# Substitutions in an antibody Fv against a DUF4911 protein

The binder covers a mostly helical face of a bacterial DUF4911 domain-containing protein, where hydrophobic side chains adjoin an acidic stretch. All structures and binding effects here are computed, not measured, and may be mistaken.

Target: MEKTKRFIMSREGIGFFKAILESYEEVALLTVLDGKRGDIQVIFPVCFEETVDGIIADMARFGIAFQEVADV

Starting binder: VH: QVQLQQSGAELVKPGASVKISCKASGYTLTDYDMNWVKQRPGKGLEWIGQILRVFDFINYNGKFKGKATLTADKSSSTAYMQFSSLTSEDSAVYFCARPTERSPYAMDYWGQGTTLTVSS VL: DIQMTQTTSSLSASLGDRVSISCRASQDINKRLNWYQQKPDGTVKLLIHYASRLASGVPSRFSGSGFGTDYSLTITNLEQEDIATYFCQQYGYEADTFGAGTKLEIK

A model of the two together, with the target as the first chain:
């Protein structure tokens, strides 16, 4: 029912991702696992995967550096 | 009723500037992103850019960066697209388009289109 | 830029037919693909989003499928109102790109 995505991204990227996610009212929970490393986790219902994918596309188009990493 | 009402047709000379408006009604303009699309016969559709609903982030197709400028005015519920240094290649129909609530690139409401003719 | 190819520029079919319109991406777009209908009067309507999700108010005779680079829009039980041009759109990378369109005519 829920999916998790994990990323390494810049402070700029975290701020952008968080701001846009919050505009969608409770679509996902973003947790900073390690702020120094830019390690974050995003948890969201499967029905909102399209929304999360769209925000990832936004980040790429703004030239924000990020990499999706395996959740361990 | 959600509606996007665009400004009327424009006939302009090469080198001029033009500003096309898109007035939103039936919803709050800043609750959704706004996209702009160019359509020329035989060239299909081209995405120009978008103003995101949050913090006025503006994302441009690189082909239109420096050519198009996107703005929005919350108080008048109107989005704008301004072109500069117009050429015959800019002659087209231009649409504003709003995405769905949950899919930022799936544009489910479109304006009626604004025809721009750049006569040389 | 990701190129979107709709190899069929026009298609003619009869009322009640089933047709499929293809769209191929130059690289994997991971289902980040939408389908639009443009009527002859120029009005544009979203049909399918995220490769296979039916947009609100769109009849169930429209469906989308595909993954990776290959996607299709299927229309069953064709009706007169389906006379339109159909465009695919990808939105995963540097800029949105659209297919050139497939014009559907009904005999």
């Amino acid at each position: 029912m829920e999916k998790t995505k994990r990323f390494i991204m810049s402070r700029e990227g975290i701020g952008f991702f968080k701001a846009i996610l919050e505009s969608y009212e409770e679509v996902a929970l973003l947790t900073v696992l390690d702020g120094k490393r830019g390690d974050i986790q995003v948890i969201f219902p499967v029905c909102f995967e399209e929304t999360v994918d769209g925000i990832i596309a936004d980040m790429a188009r703004f030239g924000i550096a990020f990499q999706e990493v395996a959740d361990v | 009723q959600v509606q996007l009402q665009q400004s009327g047709a424009e006939l302009v000379k090469p080198g001029a500037s033009v500003k096309i408006s898109c007035k939103a009604s039936g919803y709050t303009l800043t609750d959704y992103d706004m996209n702009w699309v160019k359509q020329r016969p035989g060239k299909g559709l081209e995405w120009i850019g978008q103003i995101l609903r949050v913090f006025d982030f503006i994302n441009y197709n690189g082909k239109f960066k420096g050519k198009a400028t996107l703005t929005a005015d919350k108080s008048s519920s109107t989005a704008y697209m301004q072109f500069s240094s117009l050429t015959s290649e800019d002659s087209a129909v231009y649409f504003c388009a709003r995405p769905t609530e949950r899919s930022p690139y799936a544009m489910d409401y479109w304006g009626q289109g604004t025809t721009l003719t750049v006569s040389s | 830029d990701i190129q979107m190819t709709q190899t069929t520029s026009s298609l003619s079919a009869s009322l009640g037919d089933r047709v499929s319109i293809s769209c191929r991406a130059s690289q994997d777009i991971n289902k980040r693909l939408n389908w639009y209908q443009q009527k002859p009067d120029g009005t544009v309507k979203l049909l399918i989003h995220y490769a296979s999700r039916l947009a609100s108010g769109v009849p169930s005779r429209f469906s989308g499928s595909g993954f990776g680079t290959d996607y299709s829009l299927t229309i069953t039980n064709l009706e007169q109102e389906d006379i339109a041009t159909y465009f695919c759109q990808q939105y995963g990378y540097e800029a949105d790109t659209f297919g050139a369109g497939t014009k559907l005519e009904i005999k």

H: and L: mark the binder's heavy and light chains; unprefixed residues are the target's. Numbering is sequential along each chain. Each variant is made from the running best and compared with it.

## H:Phe57 to Pro, H:Glu101 to Ile, L:Arg32 to Lys, L:Gly92 to Asn

H:Phe57 rests against Phe16 and Phe62, and L:Arg32 forms a salt bridge with Asp53. H:Glu101 grazes Tyr24, while L:Gly92 grazes Ala57 and Arg61. Are these substitutions likely to make the binder stickier?

No, likely less sticky. The variant cannot be placed reliably on the target, and no single substitution can be blamed.

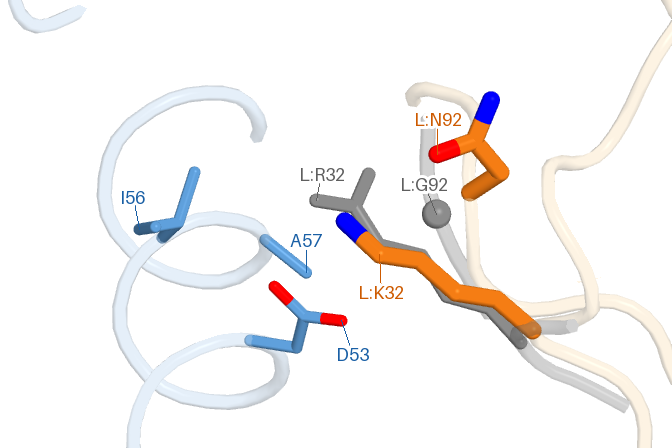
L:Arg32 to Lys and L:Gly92 to Asn, overlaid on the earlier pose near Asp53, Ile56 and Ala57, with old side chains gray, new ones orange and target residues blue. Throughout, dashed lines are the polar contacts of just the one model drawn; the text follows the consensus of the predictions, so the two can differ.

## H:Ser103 to Ala

This CDR-H3 serine hydrogen-bonds to Glu50. Does alanine compromise binding?

No, it is predicted to match the running best. The hydroxyl may be dispensable, though the variant's pose is too uncertain to show contacts.

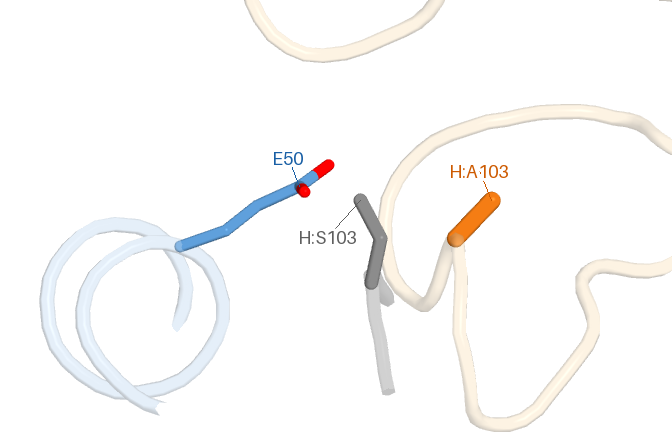
H:Ser103 to Ala beside Glu50.

## H:Ile58 to Leu

This CDR-H2 isoleucine only brushes Phe62. Does leucine favour binding or disfavour it?

Neither, the prediction suggests. Leucine is just as peripheral, so its different branching probably matters little.

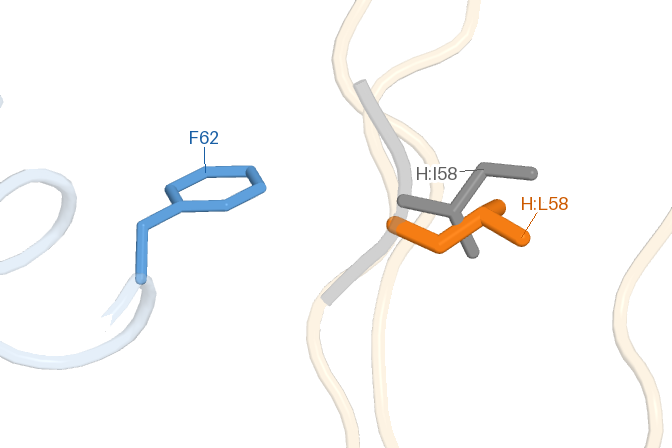
H:Ile58 to Leu near Phe62.

## L:Arg53 to Pro

This CDR-L2 arginine forms a salt bridge with Glu50. With proline, does the binder bind more or less avidly?

Apparently neither; predicted binding looks unchanged. Proline makes no lasting target contact, implying that the salt bridge adds little overall.

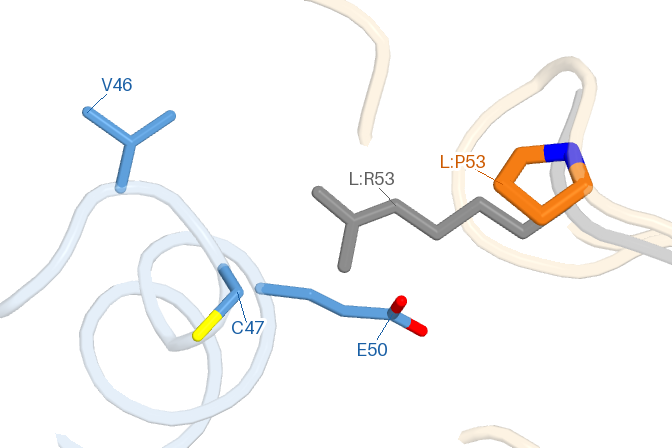
L:Arg53 to Pro near Val46, Cys47 and Glu50.

## L:Arg53 to Asn

The running best still pairs this arginine with Glu50. Is asparagine likely to make the binder stickier?

Yes, likely stickier, and it is kept. Asparagine hydrogen-bonds to Glu50, perhaps with less loss of flexibility than arginine incurs. Elsewhere, L:Arg32 gains contact with Ala57, while hydrogen bonds from H:Tyr105 to Arg61 and L:Tyr50 to Asp53 disappear.

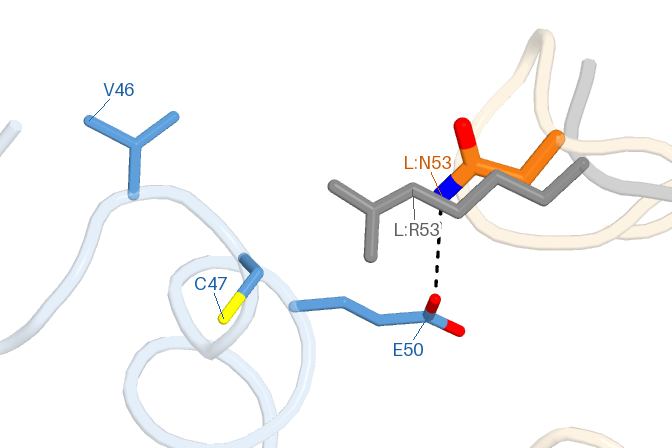
L:Arg53 to Asn near Val46, Cys47 and Glu50.

## H:Tyr105 to His

This CDR-H3 tyrosine lies against Gly54, Asp58 and Arg61, hydrogen-bonding to Asp58. Does histidine compromise binding?

No, it is a large predicted improvement and is carried forward. Histidine hydrogen-bonds to both Asp58 and Arg61. A smaller polar side chain may simply fit more comfortably against this charged part of the helix.

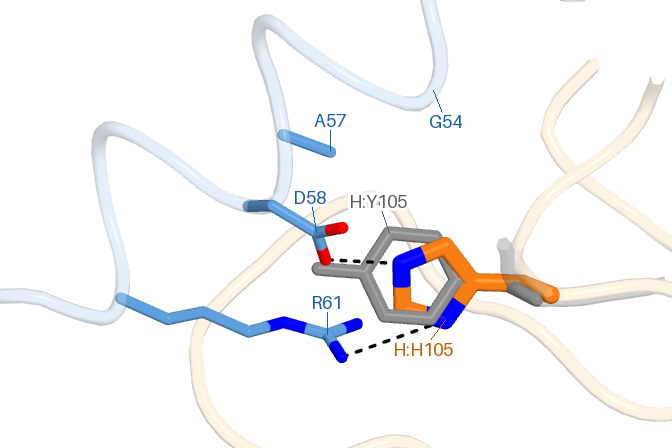
H:Tyr105 to His beside Gly54, Ala57, Asp58 and Arg61.

## H:Pro104 to Ile

This CDR-H3 proline sits against Gly54. Does isoleucine favour binding or disfavour it?

The prediction favours it, and it joins the running best. Isoleucine reaches Tyr24 and Ile55 as well as Gly54, and H:Phe57 gains contact with Ile20. Glycine's lack of a side chain probably leaves room that a branched hydrophobic group can fill.

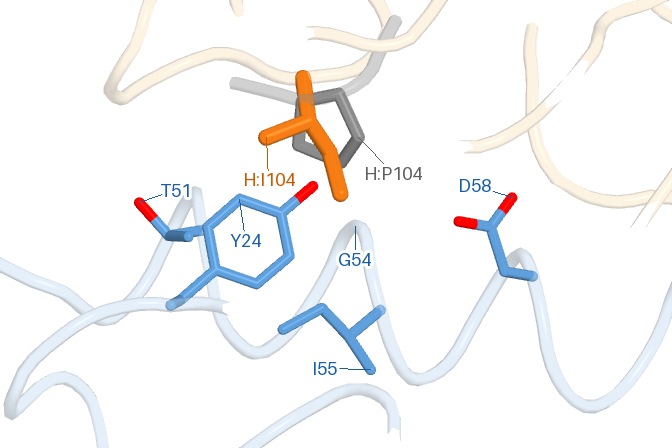
H:Pro104 to Ile among Tyr24, Thr51, Gly54, Ile55 and Asp58.

## H:Asp33 to Asn

This CDR-H1 aspartate lies close to the similarly charged Asp58. With asparagine, does the binder bind more or less avidly?

Apparently neither; computed binding holds steady. Asparagine removes the charge and skims Tyr24, so any repulsion was probably mild.

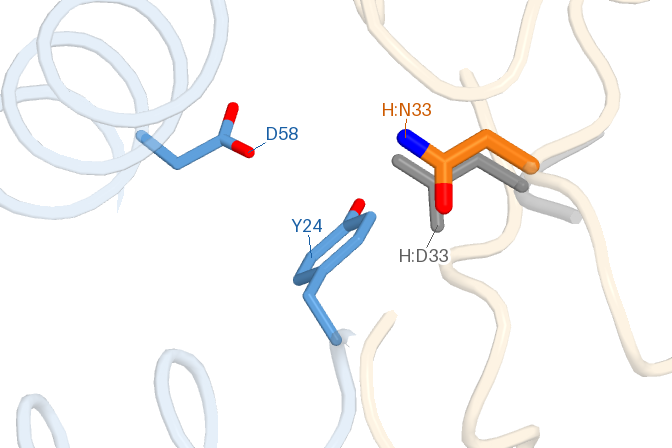
H:Asp33 to Asn near Tyr24 and Asp58.

## H:Val54 to Thr

In the running best, this CDR-H2 valine grazes Ser23. Is threonine likely to make the binder stickier?

No, likely unchanged. Threonine has a similar shape and the same faint contact, and its hydroxyl finds no evident target partner.

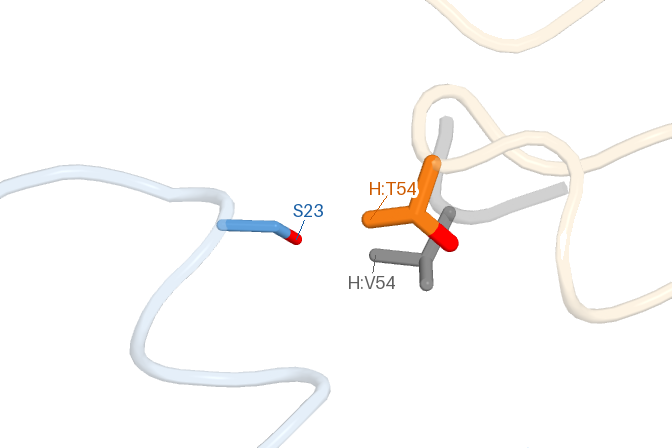
H:Val54 to Thr near Ser23.

## H:Arg53 to Lys

This CDR-H2 arginine leans on Ser23 and Tyr24 and hydrogen-bonds to the Ser23 backbone. Does lysine compromise binding?

No, the two are predicted to match. Lysine retains the backbone bond and the Tyr24 contact, suggesting that either long donor serves.

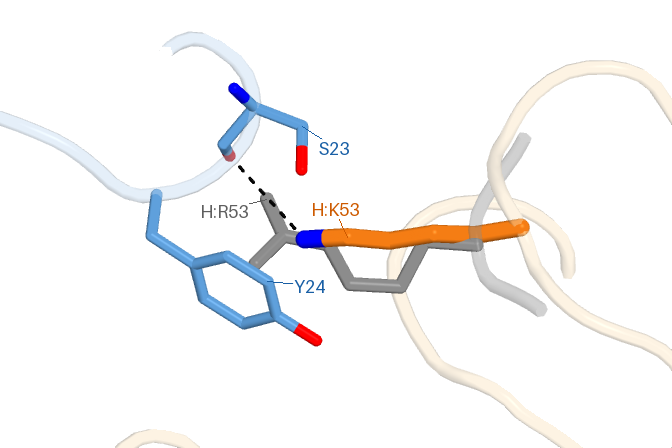
H:Arg53 to Lys beside Ser23 and Tyr24.

## H:Asp33 to Asn, H:Phe57 to Leu, H:Ser103 to Ala, L:Tyr91 to Trp

H:Asp33 sits near Asp58, H:Phe57 touches Phe16, Ile20 and Phe62, and H:Ser103 hydrogen-bonds to Glu50. In CDR-L3, L:Tyr91 only skims Glu50, Ala57 and Arg61. Does this combination favour binding or disfavour it?

It is predicted to favour it, and all four are kept. L:Trp91 spreads across Asp53, Gly54 and Ala57, with a backbone hydrogen bond to Arg61. H:Leu57 still meets both phenylalanines, H:Ala103 rests against Glu50, and H:Asn33 grazes Tyr24 and Asp58. Among other shifts, L:Asn53 loses its Glu50 bond.

The broad tryptophan ring plausibly suits the small glycine and alanine beneath it. H:Asn33 and H:Ala103 were each neutral alone, but neither the tryptophan nor the leucine is tested separately, so the credit stays with the group.

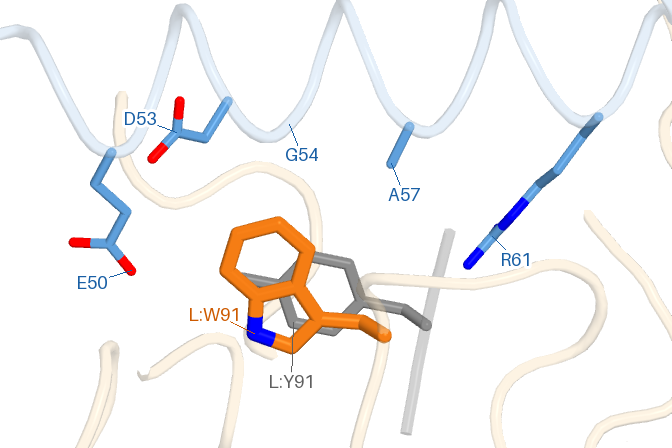
L:Tyr91 to Trp beside Glu50, Asp53, Gly54, Ala57 and Arg61.

## H:Asn33 to Met

This asparagine lightly touches Tyr24 and Asp58. With methionine, does the binder bind more or less avidly?

Far less avidly, by prediction. Methionine's own contacts look the same and do not explain the drop. Its length may disturb neighbours: H:Trp47 and H:Asn59 lose contact with Arg61, and H:Arg53 loses a bond to Ser23, although other contacts appear.

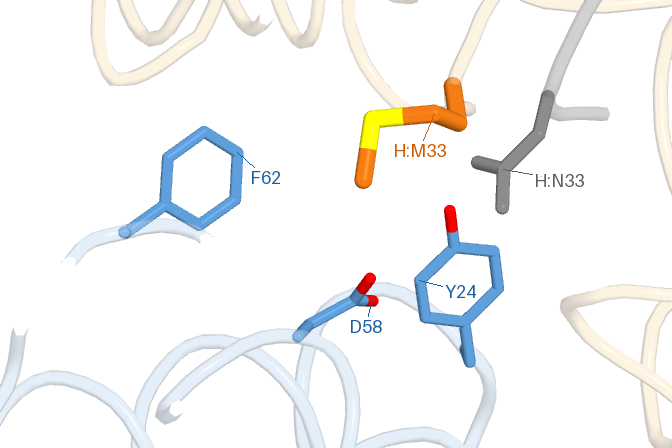
H:Asn33 to Met near Tyr24, Asp58 and Phe62.

## H:Leu57 to Asp

This CDR-H2 leucine lies against Phe16 and Phe62. Is aspartate likely to make the binder stickier?

No, likely less sticky. Aspartate keeps only Phe62, and H:Gln50 loses its hydrogen bond to Arg61. A short, charged side chain probably covers the aromatic patch poorly.

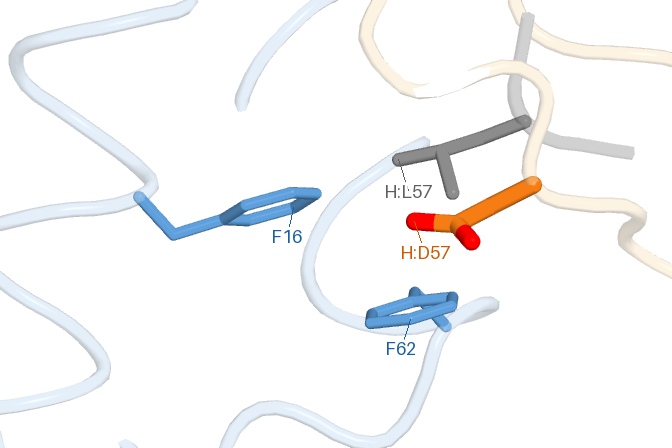
H:Leu57 to Asp beside Phe16 and Phe62.

## H:Leu57 to Arg

Leucine still spans Phe16 and Phe62 in the running best. Does arginine compromise binding?

No, it is predicted to do about as well. Arginine reaches both rings, so charge seems tolerable when a long chain supplies the packing surface.

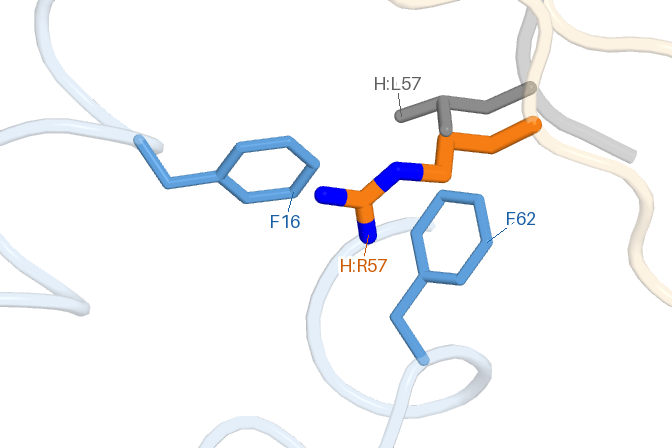
H:Leu57 to Arg beside Phe16 and Phe62.

## H:Arg102 to Lys

This CDR-H3 arginine rests against Phe48 and makes a backbone hydrogen bond with Thr51. Does lysine favour binding or disfavour it?

Neither, as modelled. Both interactions survive, presumably because neither requires arginine's guanidinium tip.

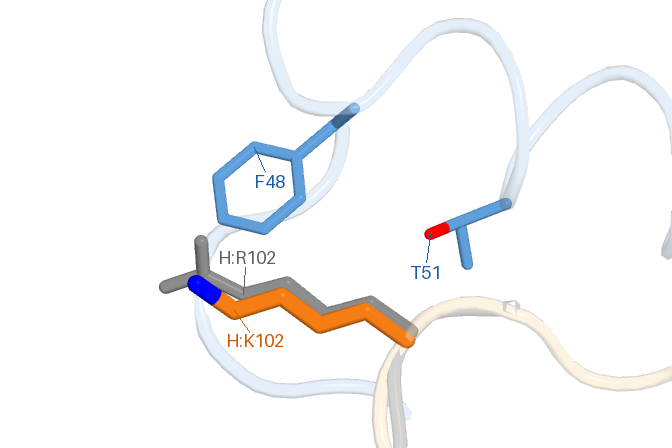
H:Arg102 to Lys beside Phe48 and Thr51.

## L:His49 to Tyr

This framework histidine presses against Glu50 and hydrogen-bonds to it. With tyrosine, does the binder bind more or less avidly?

Less avidly, the prediction suggests. Tyrosine still touches Glu50, as L:Trp91 now does, but the hydrogen bond is gone. Covering a carboxylate while removing a polar partner is probably costly.

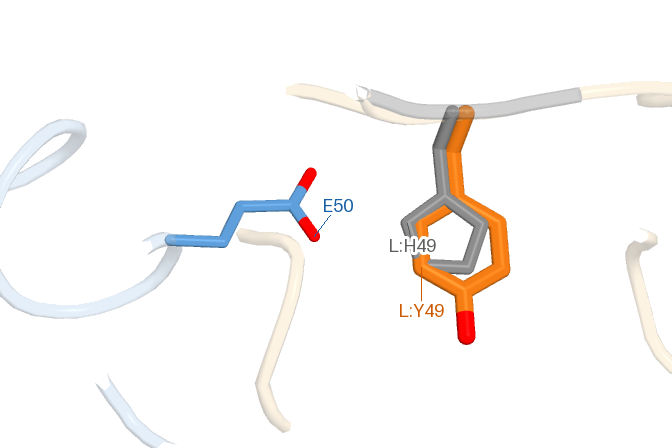
L:His49 to Tyr beside Glu50.

## H:His105 to Ser

The histidine now sits against Gly54, hydrogen-bonding to that residue's backbone and to Asp58. Is serine likely to make the binder stickier?

No, likely unchanged. Serine only brushes Gly54, Ala57 and Arg61. Some other contacts fade, but H:Asn33 gains a bond to Asp58, and H:Asn59 bonds to the backbones of Asp58 and Phe62. Neighbours may compensate, and histidine's earlier advantage may owe more to shedding tyrosine's bulk than to its own bonds.

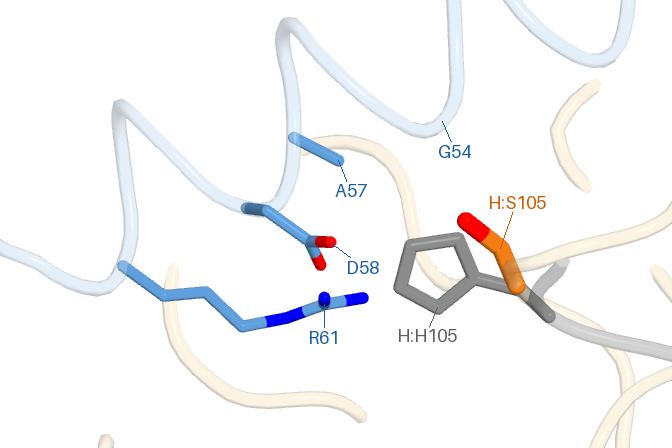
H:His105 to Ser near Gly54, Ala57, Asp58 and Arg61.

## The overall best design

The best design carries H:Asn33, H:Leu57, H:Ala103, H:Ile104, H:His105, L:Asn53 and L:Trp91. Its interface is modelled with confidence, and its predicted binding is far better than the starting binder's.

Final binder: VH: QVQLQQSGAELVKPGASVKISCKASGYTLTDYNMNWVKQRPGKGLEWIGQILRVFDLINYNGKFKGKATLTADKSSSTAYMQFSSLTSEDSAVYFCARPTERAIHAMDYWGQGTTLTVSS VL: DIQMTQTTSSLSASLGDRVSISCRASQDINKRLNWYQQKPDGTVKLLIHYASNLASGVPSRFSGSGFGTDYSLTITNLEQEDIATYFCQQWGYEADTFGAGTKLEIK

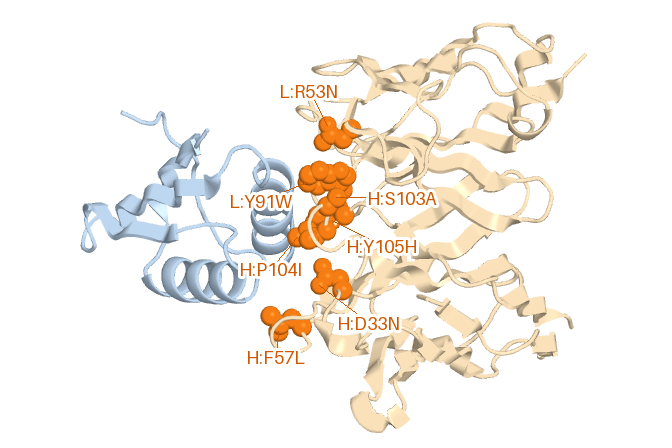
The final complex, with the target pale blue, the binder pale orange and side chains that differ from the start as orange spheres.

## What this target wants from a binder

The predictions favour hydrophobic cover around Gly54: a branched side chain at H:104 that reaches Tyr24 and Ile55, and possibly tryptophan at L:91 over Ala57. At H:105, beside Asp58, they prefer a smaller polar residue, histidine or serine, to tyrosine.

CDR-H2 covers Phe16, Ala19, Ile20 and Phe62, where H:57 does best with enough length to reach both rings, as leucine and arginine have. Either arginine or lysine suits H:53 against Tyr24 and H:102 against Phe48.

Among the charged target residues, Glu50 favours the hydrogen bond from L:His49, and asparagine over arginine at L:53. Salt bridges from L:Arg32 to Asp53 and L:Asp96 to Arg61 appear in both the starting and final models, though neither is tested alone.

The predictions argue for keeping H:33 short and polar, and for avoiding methionine there, aspartate at H:57 and tyrosine at L:49.